The target is a response regulator from Pedobacter.

Target sequence: MKRIIIVEDDEAISEATTLALEMSGHEVVVTNEVDSLFQLIYKFGPDIILMDYSIGNANGRKLCEEIKLELKYDNIKILLFSAAVSDESEFRNPLFKYFDGFVPKPYDLEDLLSKIDGQYEVN

Starting minibinder: MKTKKELLKILEFFKKRVEKLKRKIDEKAKKKNENGGVLSLYRFIIAQLLKFIKEKKKKVKELQ

Folding the sequences together gives this model.
């Protein structure tokens, strides 16, 4: 079981993704705002963040960088959740260097679940 | 420890939530009559969720 934050402003995608992860036994919280994200990181204690590249006027890349600068959060895996990347070659772009991996939109359900279950390391 | 009956109830509850989401998306599409690409995305994910639930229900029913 993982504790997952979804940072996404498309309500249909966030609801569908929440259902997929909850059916697999994960705990999920959704936010579409920057201020709410940092409060949730503190209170919820996520294992994984699915981070949309654009959240309103905010930049998911910069948010990912800000989170990674905090040593107390170095156990959090941040996956880029975007239509902008569909494979490893696109993910190698230096813009995504702080992300630990990616989940494309649209996703294959088995691929999503595999990336949630199998891709993070214990401290 | 969850029983077979409890697992089937949980899966039925998820199925109803997915069907509610599907109805919400279909009603939105009827109102707007556009965004075929975005609607295809939502419908693709929903179809996978319903298939996943059906397969899990089958596996649970096969438990002794």
């Amino acid at each position: 079981m993982k504790r997952i934050i979804i940072v996404e402003d498309d309500e249909a995608i966030s609801e569908a993704t929440t259902l997929a992860l909850e059916m697999s036994g994960h705990e999920v919280v959704v936010t579409n705002e920057v201020d709410s994200l940092f409060q949730l990181i503190y209170k919820f204690g996520p294992d994984i963040i699915l981070m949309d590249y654009s959240i309103g006027n905010a930049n998911g890349r910069k948010l990912c960088e800000e989170i990674k600068l905090e040593l107390k959060y170095d156990n959090i895996k941040i996956l880029l959740f975007s239509a902008a990347v569909s494979d490893e070659s696109e993910f190698r772009n230096p813009l995504f260097k702080y992300f630990d991996g990616f989940v494309p939109k649209p996703y294959d359900l088995e691929d999503l679940l595999s990336k949630i279950d199998g891709q993070y390391e214990v401290n | 420890m969850k029983t077979k009956k409890e697992l089937l109830k949980i899966l039925e509850f998820f199925k109803k939530r997915v069907e509610k989401l599907k109805r919400k998306i279909d009603e939105k599409a009827k109102k707007k009559n556009e965004n075929g690409g975005v609607l295809s995305l939502y419908r693709f994910i929903i179809a996978q969720l319903l298939k996943f639930i059906k397969e899990k229900k089958k596996k649970v029913k096969e438990l002794q």

All structures here are computed, and each effect on binding is a prediction drawn from the modelled interface, not a measurement.

## Mutant 1: position 2

The edit is K to L at position 2, a binder loop residue with no lasting target contact. The mutant is predicted to preserve affinity. L2 also stays clear of the target, which likely explains the indifference. The starting design remains the template, the best design so far.

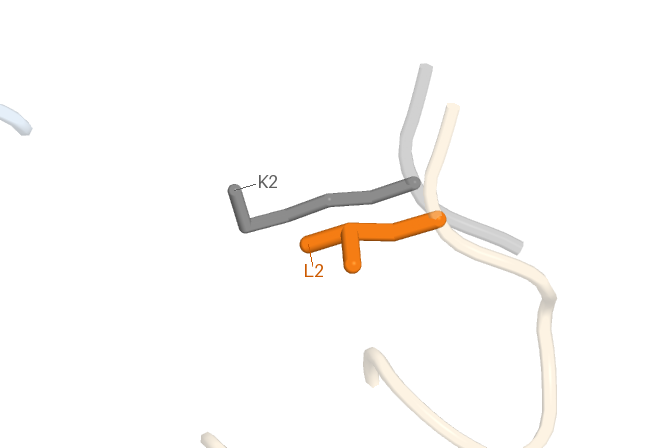
K to L at position 2, with no target residue near enough to draw; close-ups show old side chains in gray, new ones in orange and target residues in blue. These views use one predicted model apiece and draw its polar contacts as dashes; the text follows the consensus of the predictions, so the two can differ.

## Mutant 2: positions 14 and 45

The edits are F to Y at position 14 and I to V at position 45. In the binder's first helix, F14 rests against target L19, E22 and M23; in its second, I45 meets target Y107.

Following these edits, predicted binding is sharply reduced, and both are dropped. The mutant has no reliable placement on the target. A hydroxyl near a greasy patch or a shorter side chain at 45 could each be responsible.

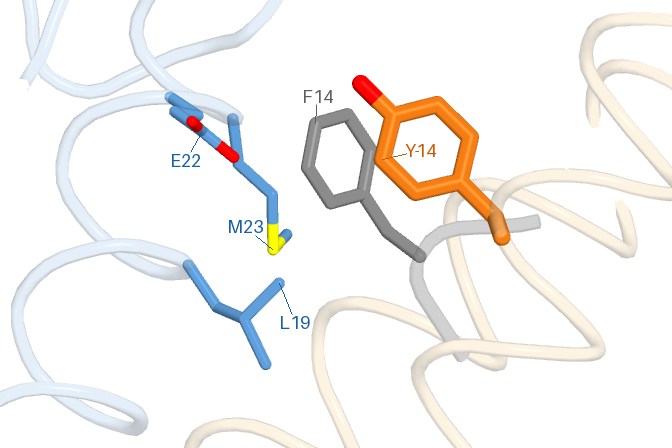
F to Y at position 14, with target L19, E22 and M23.

## Mutant 3: position 17

The edit is R to Q at position 17, in the first helix. R17 lies against target L19 and forms a salt bridge with target E22.

The prediction flags a possible large affinity loss, so R17 stays. No dependable pose emerges. Glutamine is shorter and neutral, and losing positive charge beside the acidic E22 is a plausible cause.

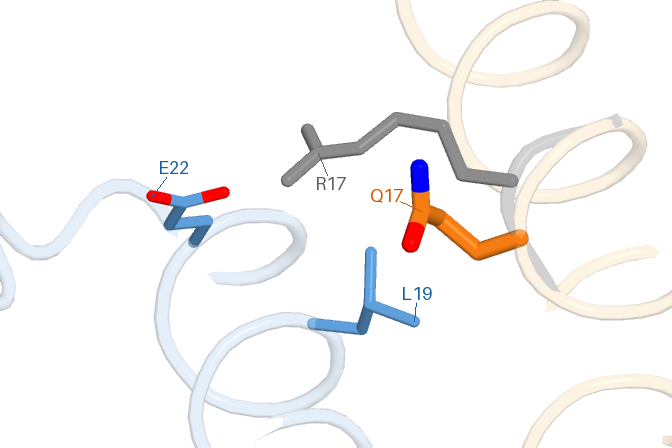
R to Q at position 17, laid onto the earlier design's pose, with target L19 and E22.

## Mutant 4: positions 14 and 24

The edits, both in the first helix, are F to I at position 14 and K to R at position 24. F14 covers target L19, E22 and M23, while K24 pairs with target E15.

Predicted binding is worse than the template's, and neither edit is kept. The pose is uncertain. Arginine retains the charge, so suspicion leans toward the lost aromatic ring, though neither edit is tested alone.

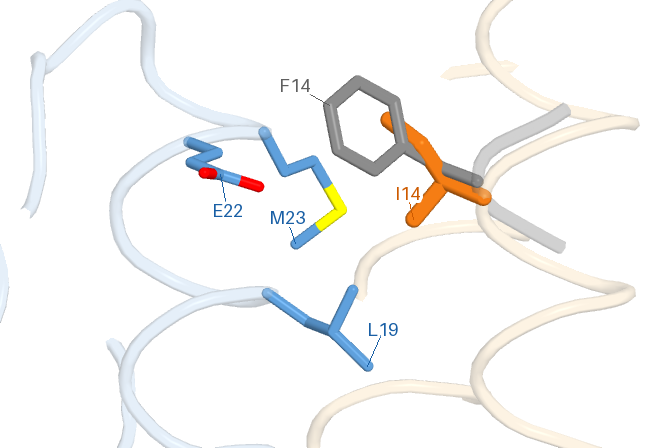
F to I at position 14, with target L19, E22 and M23.

## Mutant 5: position 38

The edit is V to K at position 38, in the second helix, where valine makes no consistent target contact.

The mutant is predicted to enhance affinity and becomes the template. K38 forms a salt bridge with D10 in a target loop. Lysine's length and charge probably let it engage a carboxylate that valine cannot use.

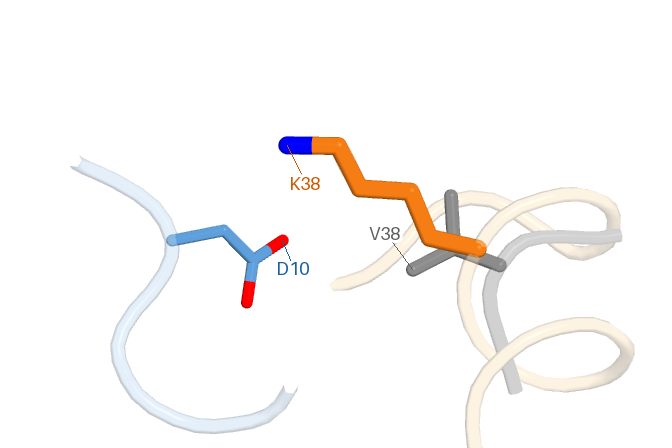
V to K at position 38, with target D10.

## Mutant 6: positions 21 and 28

The edits, both in the first helix, are L to I at position 21 and K to R at position 28. L21 sits on target E15 and A16; K28 has no regular target partner.

After these edits, modelled binding falls steeply, and the template stands. The binder cannot be placed with confidence. Isoleucine branches close to the backbone and may fit poorly where leucine lay, but R28 cannot be cleared of blame.

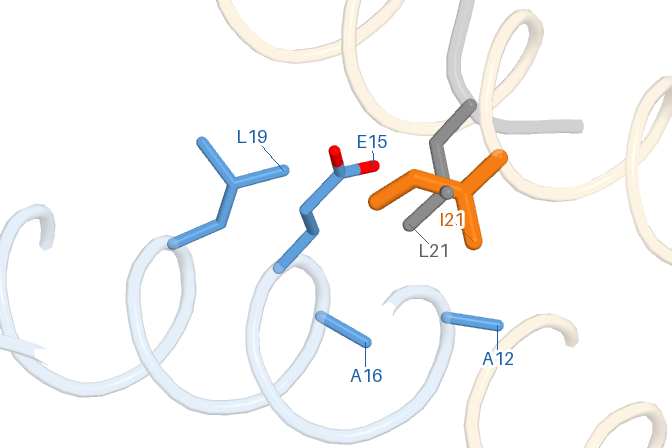
L to I at position 21, with target A12, E15, A16 and L19.

## Mutant 7: positions 14 and 52

The edits are F to K at position 14 and F to L at position 52. F14 touches target L19, E22 and M23, and F52, in the second helix, touches target M23, L109 and L113.

The prediction flags a possible major drop in affinity, and both edits are discarded. K14 bridges to E22 and keeps M23 but loses L19, while L52 loses L113. Binder L49 trades target L109 for L19, and binder F44 and Q48 release target P106 and D108, respectively. The new salt bridge apparently cannot offset the lost packing.

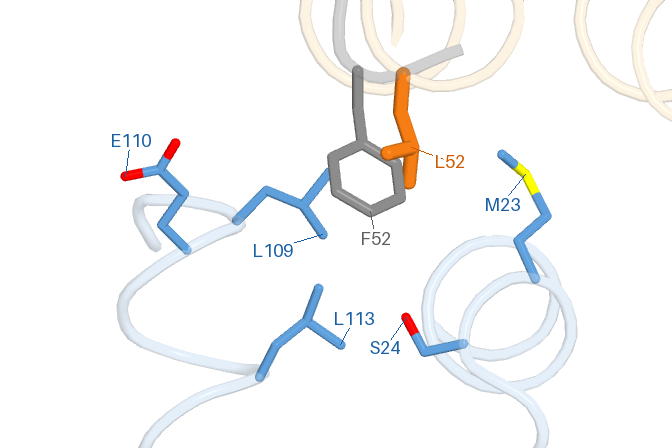
F to L at position 52, with target M23, L109 and L113 among the residues drawn.

## Mutant 8: positions 24, 25 and 42

The edits are K to Q at position 24, I to R at position 25 and Y to W at position 42. K24 pairs with target E15, and I25 touches target A12. Y42, in the second helix, hydrogen-bonds to target D10 and lies against D10, A12 and I13.

Predicted binding is far worse than the template's, so nothing carries forward. There is no trustworthy pose. A lost salt bridge and added bulk around A12 are both candidate causes, and cannot be separated.

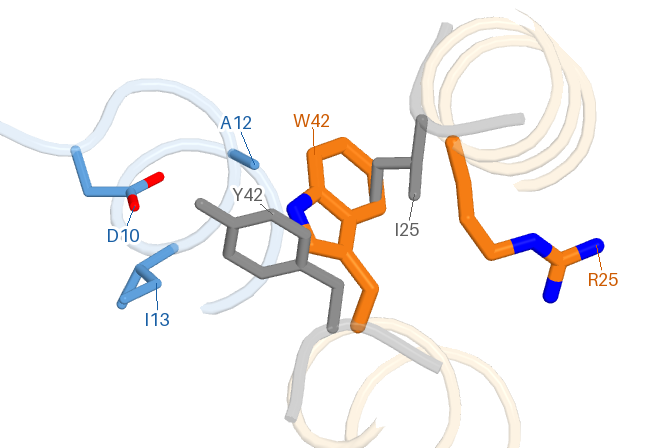
Y to W at position 42 and I to R at position 25, with target D10, A12 and I13.

## Mutant 9: position 17

The edit is R to M at position 17, replacing the side chain that touches target L19 and pairs with target E22.

The mutant is predicted to lower affinity greatly and is set aside. Its placement is unresolved. Methionine could in principle cover L19 but, like glutamine, is neutral, which again points to a need for positive charge.

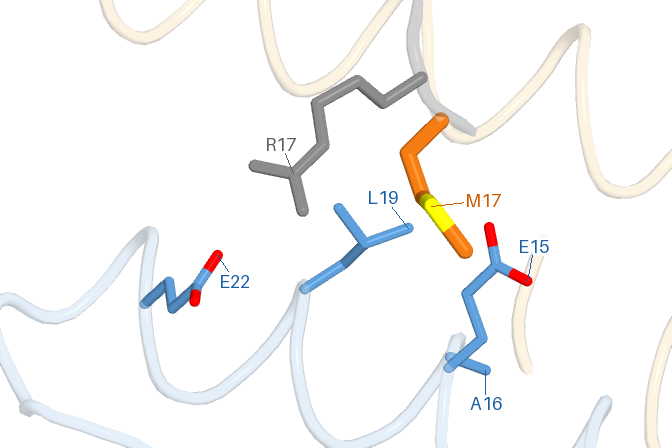
R to M at position 17, laid onto the earlier design's pose, with target E15, A16, L19 and E22.

## Mutant 10: position 42

The edit is Y to K at position 42. The tyrosine hydrogen-bonds to target D10 and covers D10, A12 and I13.

Following this edit, predicted binding is reduced, so Y42 stays. K42 forms a salt bridge with D10 and still touches A12, but leaves I13. Nonpolar coverage of I13 may be worth more than another charge near D10, which binder K38 already serves.

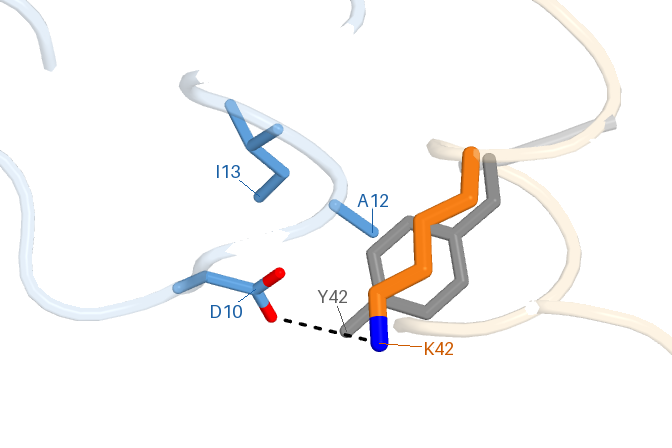
Y to K at position 42, with target D10, A12 and I13.

## Mutant 11: positions 41 and 52

The edits, both in the second helix, are L to E at position 41 and F to A at position 52. L41 contacts target I13, K105 and P106; F52 contacts target M23, L109 and L113.

The prediction flags a possible affinity gain, and this mutant becomes the template. E41 keeps I13 and P106, with no salt bridge to K105, and A52 only grazes M23 and L109. These sparser contacts do not explain the gain. A large residue at 52 does seem dispensable, which casts suspicion on K14 in mutant 7.

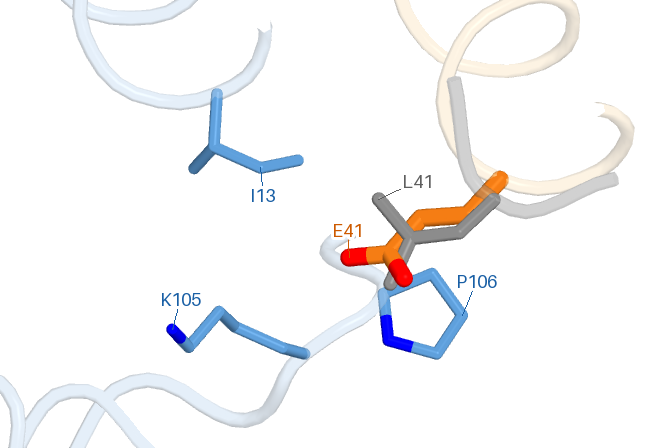
L to E at position 41, with target I13, K105 and P106.

## Mutant 12: positions 21 and 49

The edits are L to I at position 21 and L to Q at position 49. L21 lies on target E15 and A16, and L49, in the second helix, sits against target A16, A20 and L109.

Modelled binding is much worse than the template's, and both leucines stay. No convincing pose is found. A polar amide may be costly on this nonpolar surface, but I21 also appears in mutant 6 and could account for both losses.

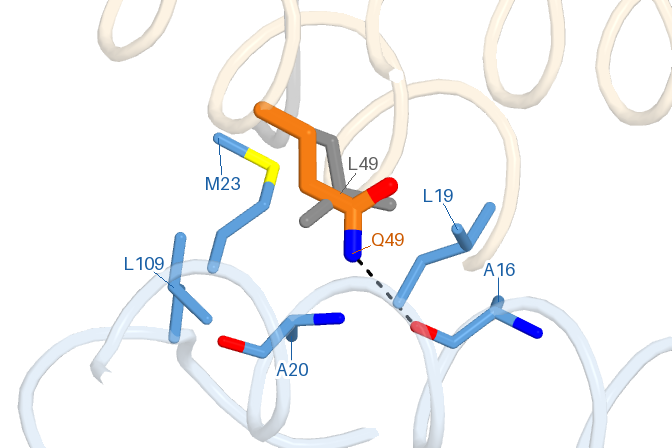
L to Q at position 49, with target A16, L19, A20, M23 and L109.

## Mutant 13: position 44

The edit is F to L at position 44, in the second helix. In this template, F44 just brushes target P106 and Y107.

The mutant is predicted to lower affinity and is not kept. L44 makes no sustained target contact. Even light contact from the ring may help, perhaps because aromatic faces sit well against proline.

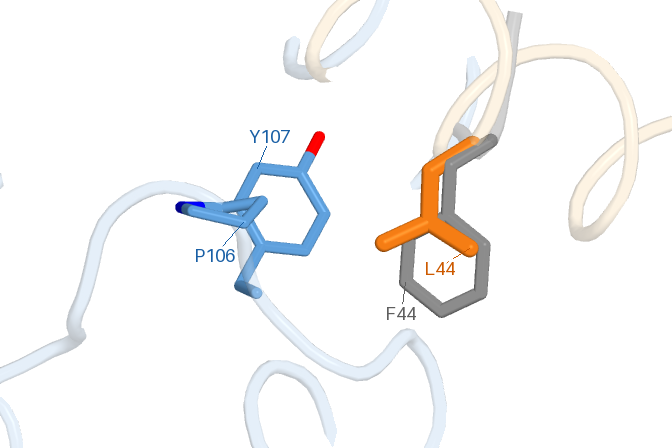
F to L at position 44, with target P106 and Y107.

## Mutant 14: position 42

The edit is Y to L at position 42, removing the ring that covers target D10, A12 and I13 and the hydroxyl that bonds to D10.

With this edit, predicted binding is essentially unaltered, and the template keeps Y42. L42 holds A12 and I13 but not D10, while binder E41 loses target I13 and binder L49 loses target A16. Set beside the lysine result, this suggests that nonpolar packing matters more here than the hydrogen bond.

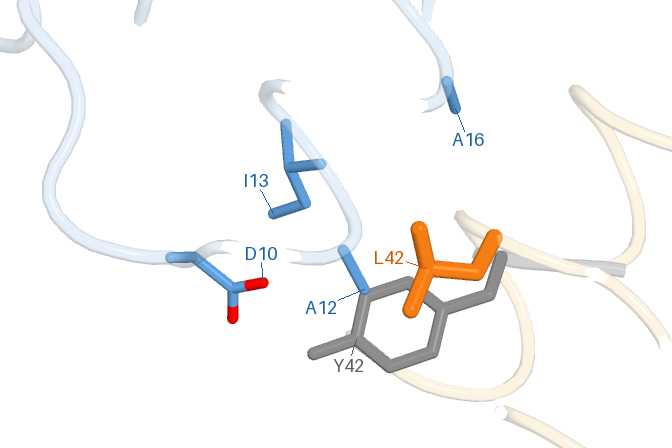
Y to L at position 42, with target D10, A12, I13 and A16.

## Mutant 15: positions 17 and 50

The edits are R to K at position 17 and L to F at position 50. R17 touches target L19 and pairs with target E22; L50, in the second helix, has no stable target contact.

The prediction flags a possible rise in affinity, and both edits enter the template. K17 keeps L19 without the salt bridge, F50 stays off the target, and binder L49 loses target L109. The contacts leave the gain unexplained. Since glutamine and methionine fare badly at 17, positive charge may matter more than a fixed salt bridge.

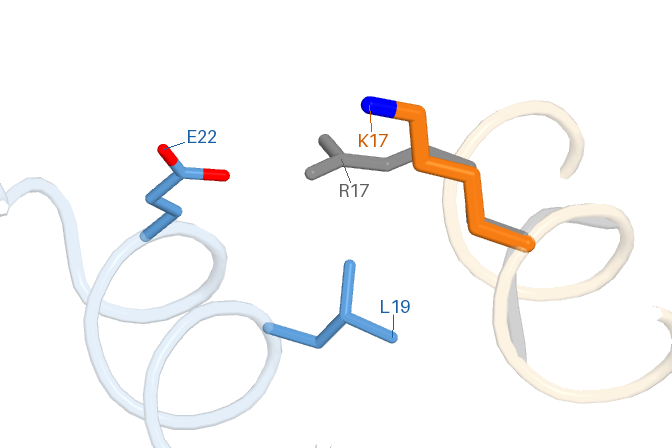
R to K at position 17, with target L19 and E22.

## Mutant 16: position 38

The edit is K to Y at position 38, where lysine forms a salt bridge with target D10.

Predicted binding is far below the template's, so K38 stays. Y38 hydrogen-bonds to D10 and leans against it, and binder K24 gains a salt bridge with target E11. Neither seems to replace the charge pair with D10, consistent with lysine's advantage over neutral valine.

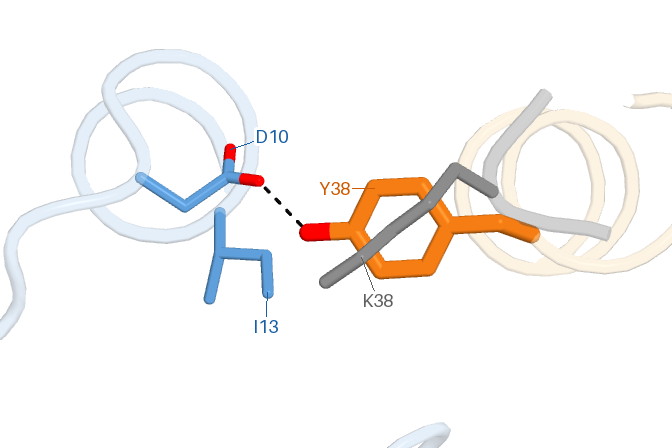
K to Y at position 38, with target D10 and I13.

## Mutant 17: positions 13, 17 and 45

The edits are F to G at position 13, K to R at position 17 and I to Y at position 45. F13, in the first helix, has no persistent target contact; K17 touches target L19, and I45 touches target Y107.

The mutant is predicted to enhance affinity and becomes the template. G13 stays off the target, R17 keeps L19 and restores the E22 salt bridge, and Y45 spans target A16, P106 and Y107. Binder L49 also picks up target L19. Broader packing and the recovered charge pair are both plausible contributors, but no single edit can be credited.

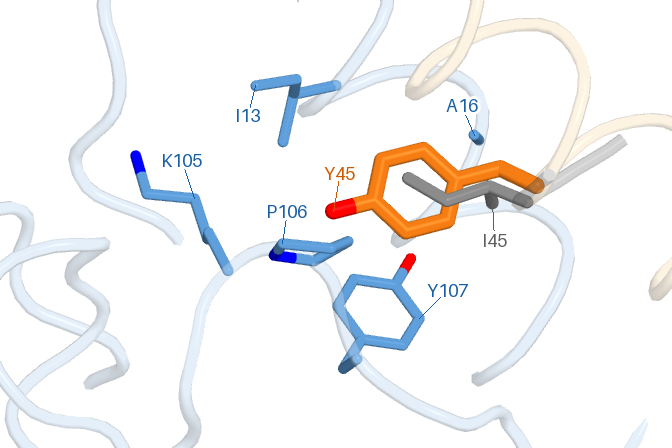
I to Y at position 45, with target I13, A16, K105, P106 and Y107.

## What the target wants

Mutant 17 is the best design overall, with a confidently modelled interface and predicted binding far better than the starting design's. It carries G13, K38, E41, Y45, F50 and A52, with R17 back as it began.

Final sequence: MKTKKELLKILEGFKKRVEKLKRKIDEKAKKKNENGGKLSEYRFYIAQLFKAIKEKKKKVKELQ

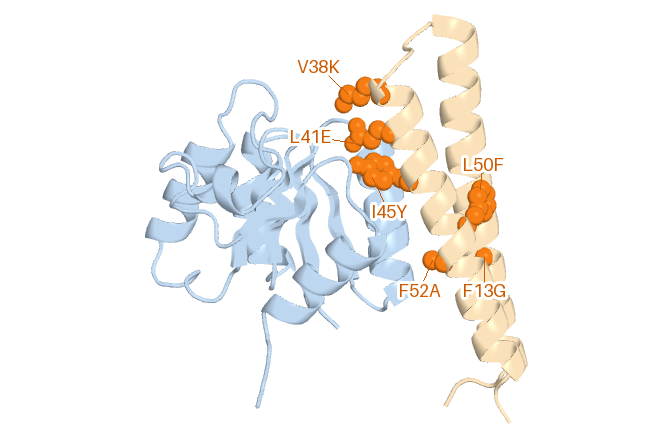
The final complex, with the target in pale blue, the binder in pale orange and side chains that differ from the start as orange spheres.

The predictions favor positive charges facing the target's acidic residues. The clearest cases are binder K38 at target D10 and R or K at binder position 17 near target E22; the neutral alternatives tried at both fare worse. Binder K24 pairs with target E15, though it is never edited alone.

They also favor nonpolar coverage of the target helix from A12 to M23, supplied by binder F14, L21, I25, L49 and I53, with Y or L at position 42 covering target A12 and I13. Along the target's P106 to L109 stretch, the favored design places the binder rings F44 and Y45, and the unedited Q48 hydrogen-bonds to the backbone of target Y107 and L109. Binder position 52 can be small, at least alongside E41.

On single-edit evidence, the predictions argue against Q or M at binder position 17, Y at 38, K at 42 and L at 44. Replacing binder F14 or L21 also looks risky: every such mutant has lower predicted binding, although each carries another edit.